The target is the BetR N-terminal domain-containing transcription regulator from Rothia: MYFMNTGRSISVEVGMNVRAELARSGQTIAAAATALNMSAPAFRRRLKGQVPFNVAELKEIQRITGTPFSDLVKVTEKAIAV

The starting binder is a nanobody, numbered sequentially along its chain: QVQLVESGGGLVQAGGSLRLSCAASGSISSIETMGWYRQAPGKERELVAAIILYLDVRYYADSVKGRFTISRDNAKNTVYLQMNSLKPEDTAVYYCAARDGRTGERYWGQGTQVTVSS

The nanobody's CDR2 lies against target I10, P52, V73, E77 and I80, while CDR1, CDR3 and part of the framework meet I10 and the end of the target chain, from E77 to V82. The structures and binding effects described here are all computed, and none has been checked by experiment. Every mutation is in the binder, and each trial is compared with the parent, the best design up to that point.

## Trial 1: position 55

L55, in CDR2, rests against target V73, so what does L55A do? The variant is predicted to bind far worse. It has no reliable pose, probably because alanine is too short to cover this hydrophobic surface.

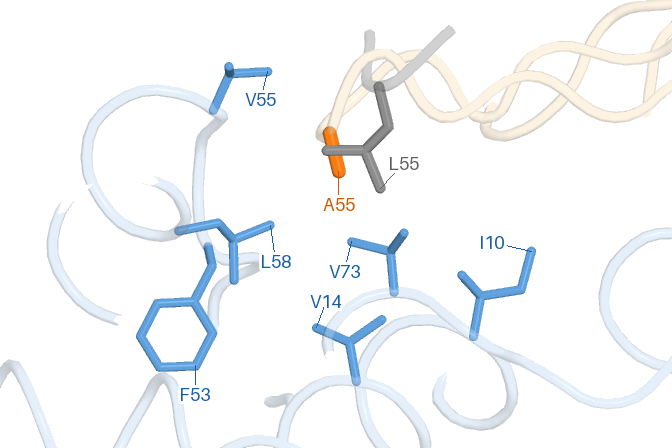
L55A near target V55, L58 and V73, with the old side chain gray, the new one orange and target residues blue. In every panel, a dashed line is a polar contact in that particular model; only those that persist from model to model count as bonds in the text.

## Trial 2: position 52

How does I52F fare, given that this CDR2 isoleucine lies against target I10 and I80? It ranks far lower. The model cannot place it with confidence, and a rigid ring may not fit between the two target side chains.

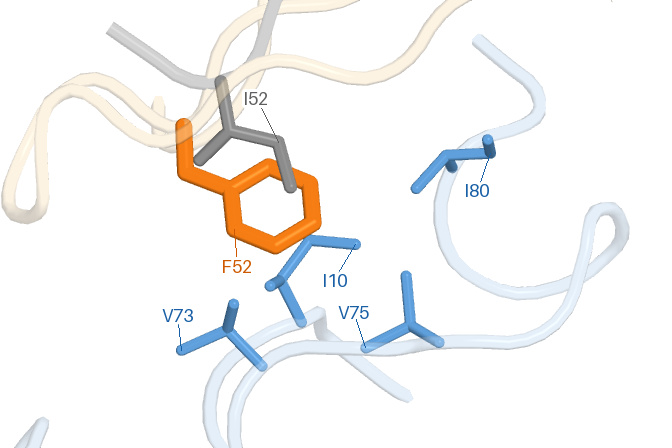
I52F with target I10, V73, V75 and I80.

## Trial 3: positions 35, 54 and 59

G35 in CDR1 grazes target V82. In CDR2, Y54 touches target P52, while Y59 hydrogen-bonds to target E77 and packs against it and I80. What follows from G35E, Y54N and Y59D together? They give a far poorer predicted binder, with no dependable pose. Aspartate could repel E77, but the effects cannot be separated.

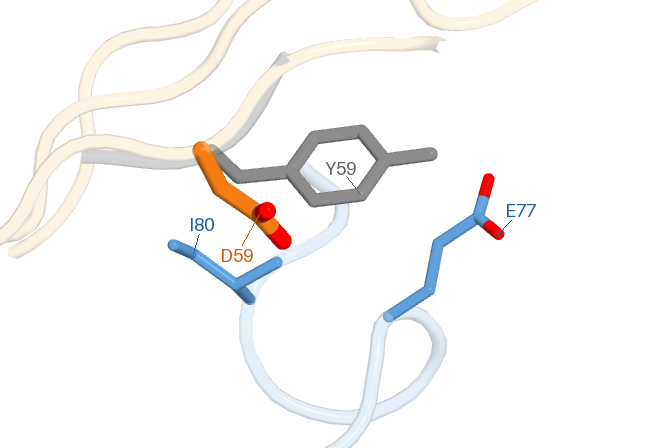
Y59D, overlaid on the parent's pose, with target E77 and I80.

## Trial 4: position 99

R99, in CDR3, hydrogen-bonds to the backbone of target A79 and A81 and leans on V82. What happens with R99V? The design ranks far lower. Its placement is uncertain, plausibly because a valine side chain cannot donate hydrogen bonds.

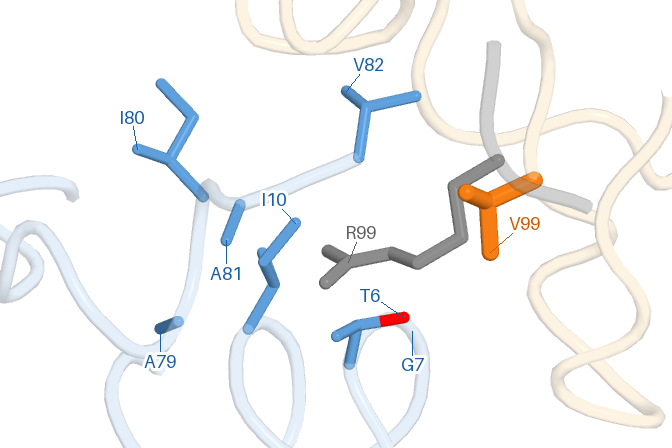
R99V with target A79, I80, A81 and V82.

## Trial 5: positions 55, 57 and 59

L55 and V57 both touch target V73, and Y59 meets target E77 and I80. Where do L55F, V57Y and Y59G take this CDR2 surface? The combination is predicted to bind far worse. No convincing complex emerges, and this trial alone cannot say which mutation is responsible.

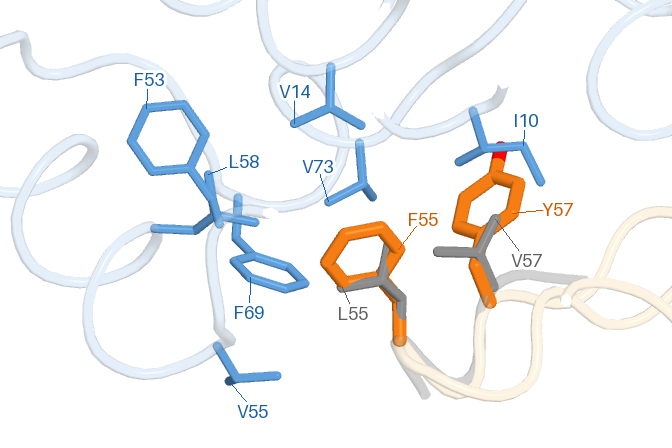
L55F and V57Y with target V55, L58, F69 and V73.

## Trial 6: position 55

What does L55F do alone, replacing the leucine that touches target V73? It ranks higher and becomes the parent. F55 keeps V73 and also reaches target V55, L58 and F69, so the ring appears to fill a hydrophobic patch that leucine only partly covered. Binder Y54 now packs against target N54 and V55 and hydrogen-bonds to the latter's backbone. The loss in trial 5 thus seems to involve the other mutations.

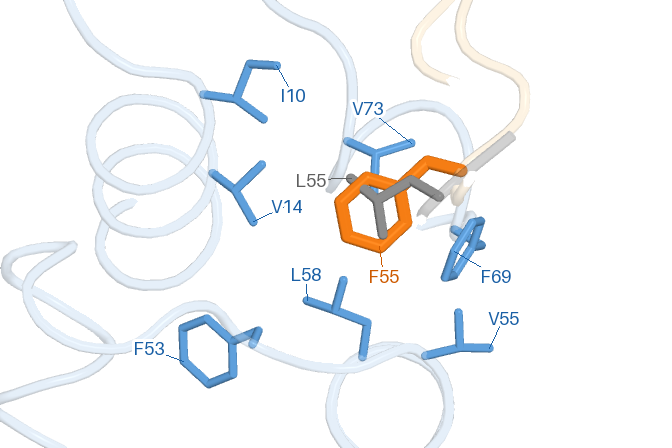
L55F with target V55, L58, F69 and V73.

## Trial 7: position 97

A97, at the base of CDR3, touches target V82. How does A97L compare? It is a far poorer predicted binder. No pose is well supported, which suggests that leucine takes up space V82 needs.

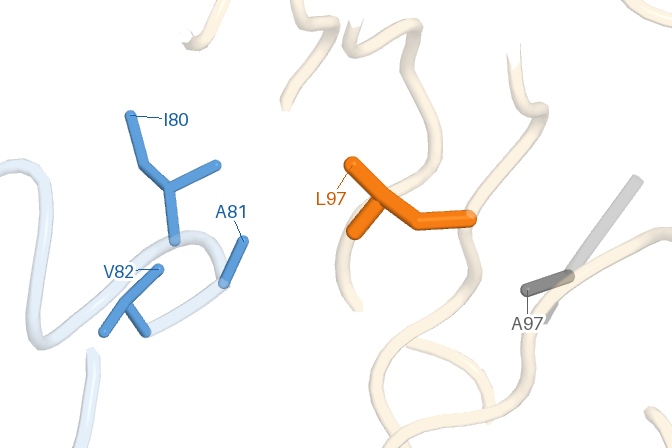
A97L with target I80, A81 and V82.

## Trial 8: position 57

V57T swaps a methyl for a hydroxyl in a side chain that touches target V73. What is the effect? This variant ranks far lower. It lacks a trustworthy pose, and the contacts do not explain so large a response to so small a change.

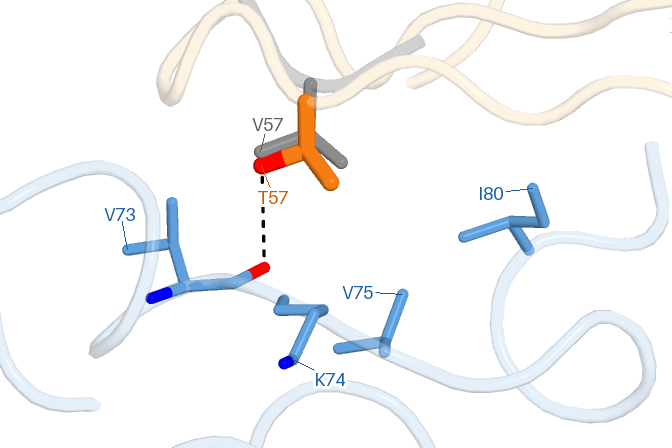
V57T with target V73, K74, V75 and I80.

## Trial 9: positions 32, 33 and 57

In CDR1, E32 touches target I10 and T33 touches target I80, while V57 sits against target V73. What comes of E32N, T33E and V57W? The design is predicted to bind far worse, and its pose is unresolved. A charge beside I80 or a bulky ring at 57 could be costly, though neither is tested alone.

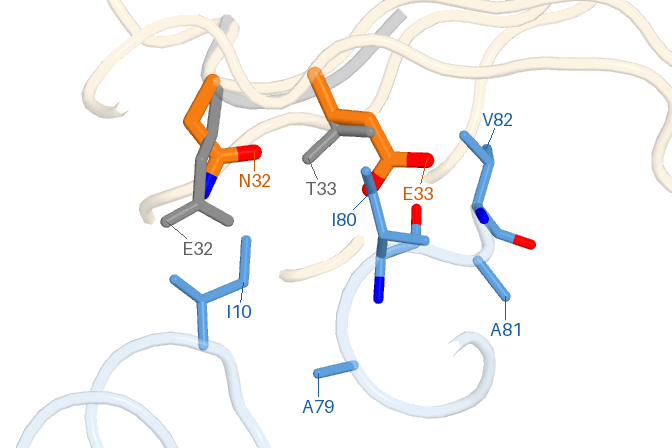
T33E and E32N, overlaid on the parent's pose, with target I10, I80 and V82.

## Trial 10: position 59

Y59 hydrogen-bonds to target E77 and lies across it and I80, so how does Y59G fare alone? It ranks far lower. The model finds no secure placement, presumably because glycine gives up all of the side chain's contacts. This may also account for trial 5.

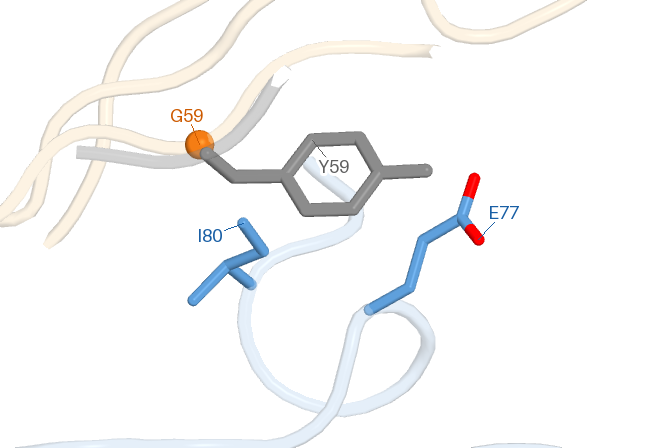
Y59G with target E77 and I80.

## Trial 11: position 54

Binder Y54 packs against target N54 and V55 and hydrogen-bonds to the V55 backbone. What does Y54W bring? The result is a poorer predicted binder. W54 still touches V55 but loses N54 and the hydrogen bond, so tyrosine's shape and hydroxyl seem to matter more than ring size.

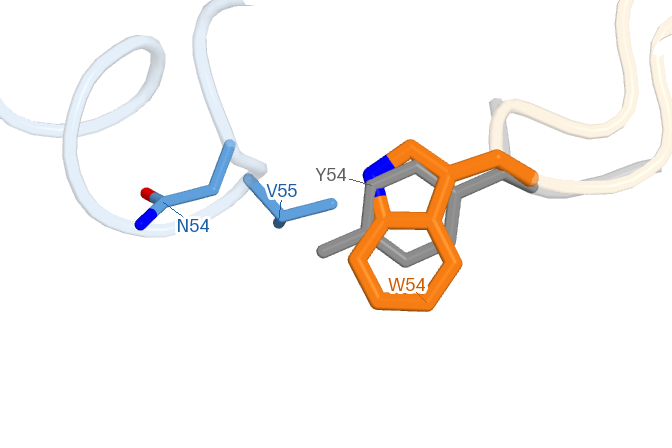
Y54W with target N54 and V55.

## Trial 12: positions 32, 54 and 98

E32 touches target I10, Y54 engages target N54 and V55, and A98 in CDR3 only brushes target V82. How do E32V, Y54S and A98L perform together? They are predicted to bind far worse, with no credible pose. Serine probably cannot reach as tyrosine does, but the other mutations may contribute.

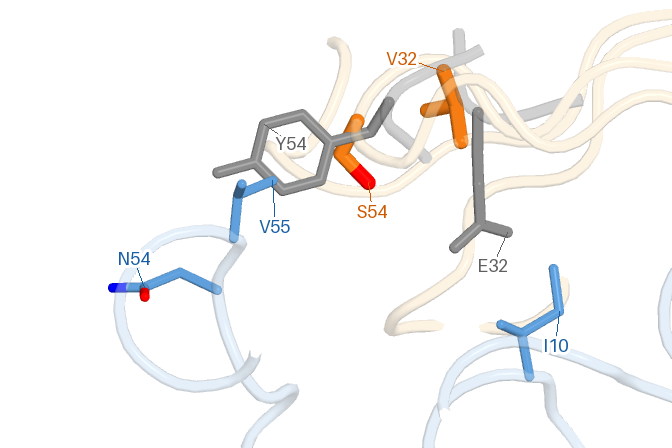
Y54S and E32V with target I10, N54 and V55.

## Trial 13: position 57

What happens when V57I adds a carbon to the side chain facing target V73? The variant ranks far lower. Its pose is unreliable, and space here may be too tight for anything larger than valine.

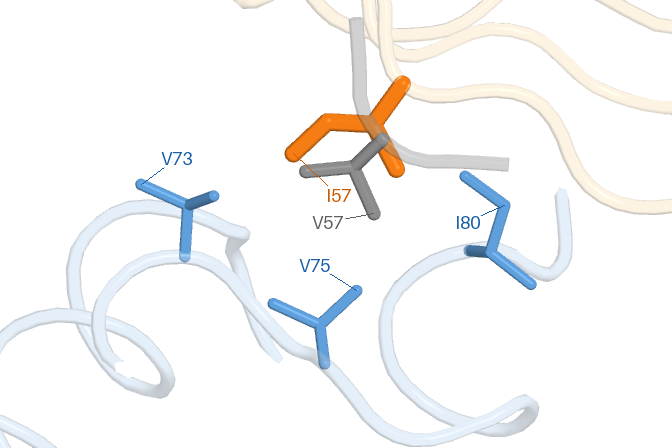
V57I with target V73, V75 and I80.

## Trial 14: position 52

I52L keeps the size but moves the branch of the side chain touching target I10 and I80. What is the result? It is a far poorer predicted binder, which the model cannot dock convincingly. Together with I52F, this suggests that the site needs isoleucine's particular shape.

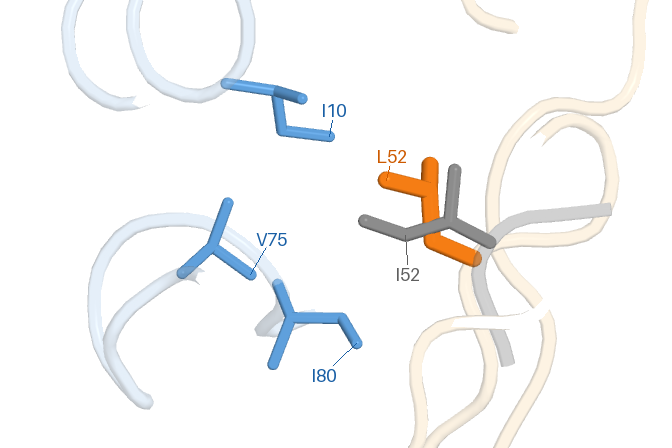
I52L with target I10, V75 and I80.

## Trial 15: positions 59, 101 and 106

Y59 hydrogen-bonds to target E77 and packs against it and I80. In CDR3, G101 makes no lasting contact and R106 touches target V82. What do Y59F, G101S and R106K do together? The design is predicted to bind better, and all three pass into the new parent.

F59 keeps the packing without the hydrogen bond, so the ring appears to matter more than the hydroxyl. S101 stays clear of the target and K106 still touches V82, which gains a contact with binder W108 and loses one with R99. No single mutation can be given the credit.

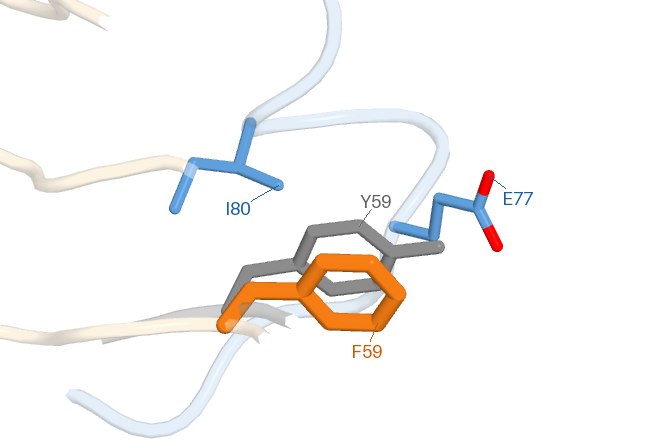
Y59F with target E77 and I80.

## Trial 16: position 99

R99 still hydrogen-bonds to the backbone of target A79 and A81, so how does R99H compare? It ranks far lower, with no settled pose. Histidine can donate a hydrogen bond, but like valine it probably lacks the reach to replace arginine.

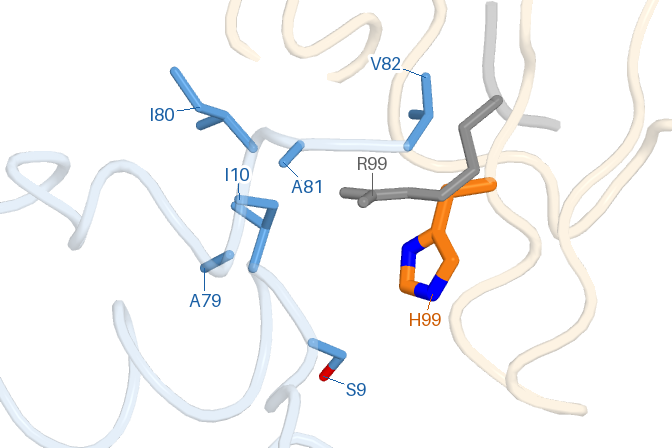
R99H with target A79, I80, A81 and V82.

## Trial 17: positions 30, 54 and 101

S30 in CDR1 and S101 in CDR3 have no persistent target contact, whereas Y54 holds target N54 and V55. What follows from S30L, Y54R and S101T? The variant is predicted to bind worse. L30 and T101 remain unengaged, and R54 only skims target I10, S11, P52, F53 and V55. Losing tyrosine's packing and hydrogen bond is the likeliest cause, though it is not isolated.

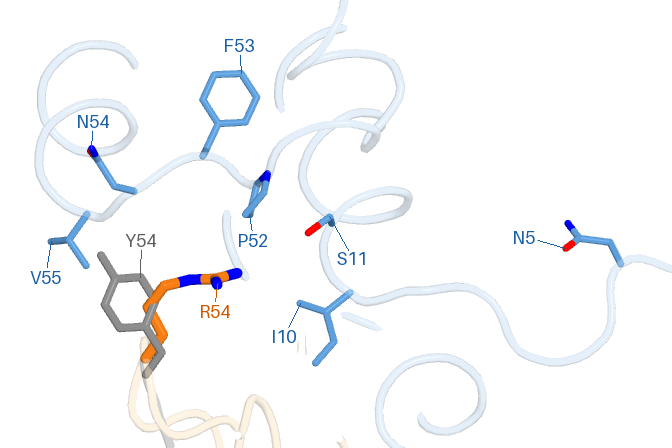
Y54R with target I10, S11, P52, F53, N54 and V55.

## Trial 18: position 57

V57 touches target V73 in a parent that now includes Y59F, G101S and R106K. What does V57T do in this setting? It ranks higher and is kept. T57 hydrogen-bonds to the V73 backbone, and binder I52 gains a contact with target V75. The new bond plausibly helps, but the same mutation ranked far lower in trial 8. Its value apparently depends on the intervening mutations, perhaps nearby F59, although the contacts do not show how.

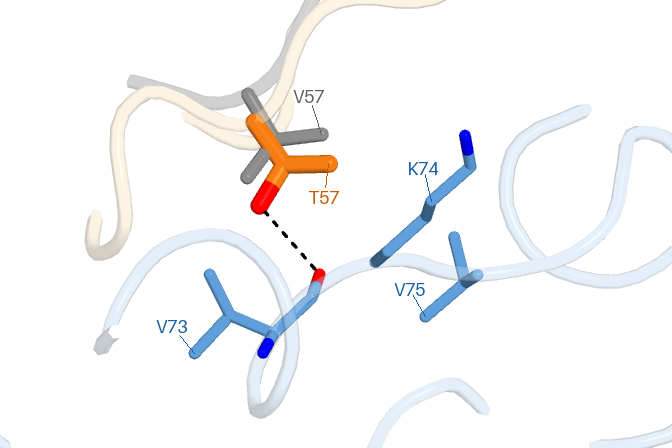
V57T with target V73, K74 and V75.

## What the target wants

The best design overall carries L55F, V57T, Y59F, G101S and R106K. It has a confidently modeled interface and is predicted to bind far better than the start: QVQLVESGGGLVQAGGSLRLSCAASGSISSIETMGWYRQAPGKERELVAAIILYFDTRFYADSVKGRFTISRDNAKNTVYLQMNSLKPEDTAVYYCAARDSRTGEKYWGQGTQVTVSS

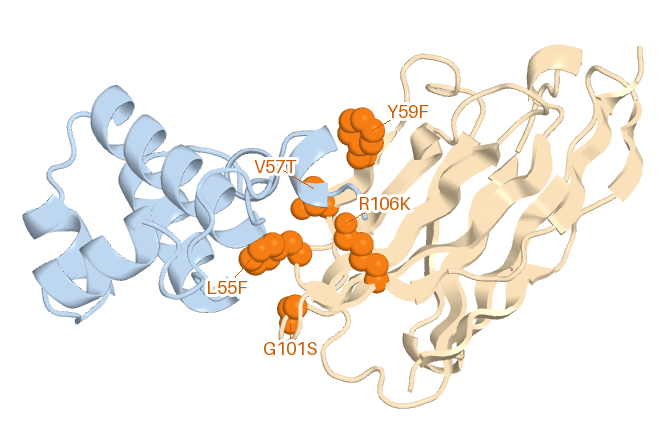
The final complex, with the target pale blue, the binder pale orange and side chains that differ from the start as orange spheres.

The predictions favor a closely fitted, largely hydrophobic CDR2. They prefer phenylalanine at 55 against target V55, L58 and V73, isoleucine at 52 against target I10, V75 and I80, and an aromatic ring at 59 across target E77 and I80.

They also favor hydrogen bonds to the target's backbone, from Y54 to V55, from R99 to A79 and A81, and from T57 to V73, with threonine preferred only in the later parent. Target V82 sits against a small A97 and against Y37 and K106, both of which hydrogen-bond to its backbone in the final model.

The changes to avoid, by these predictions, are trimming positions 55 or 59 to alanine or glycine, enlarging 57 or 97, and replacing I52, Y54 or R99, even with residues that look chemically similar.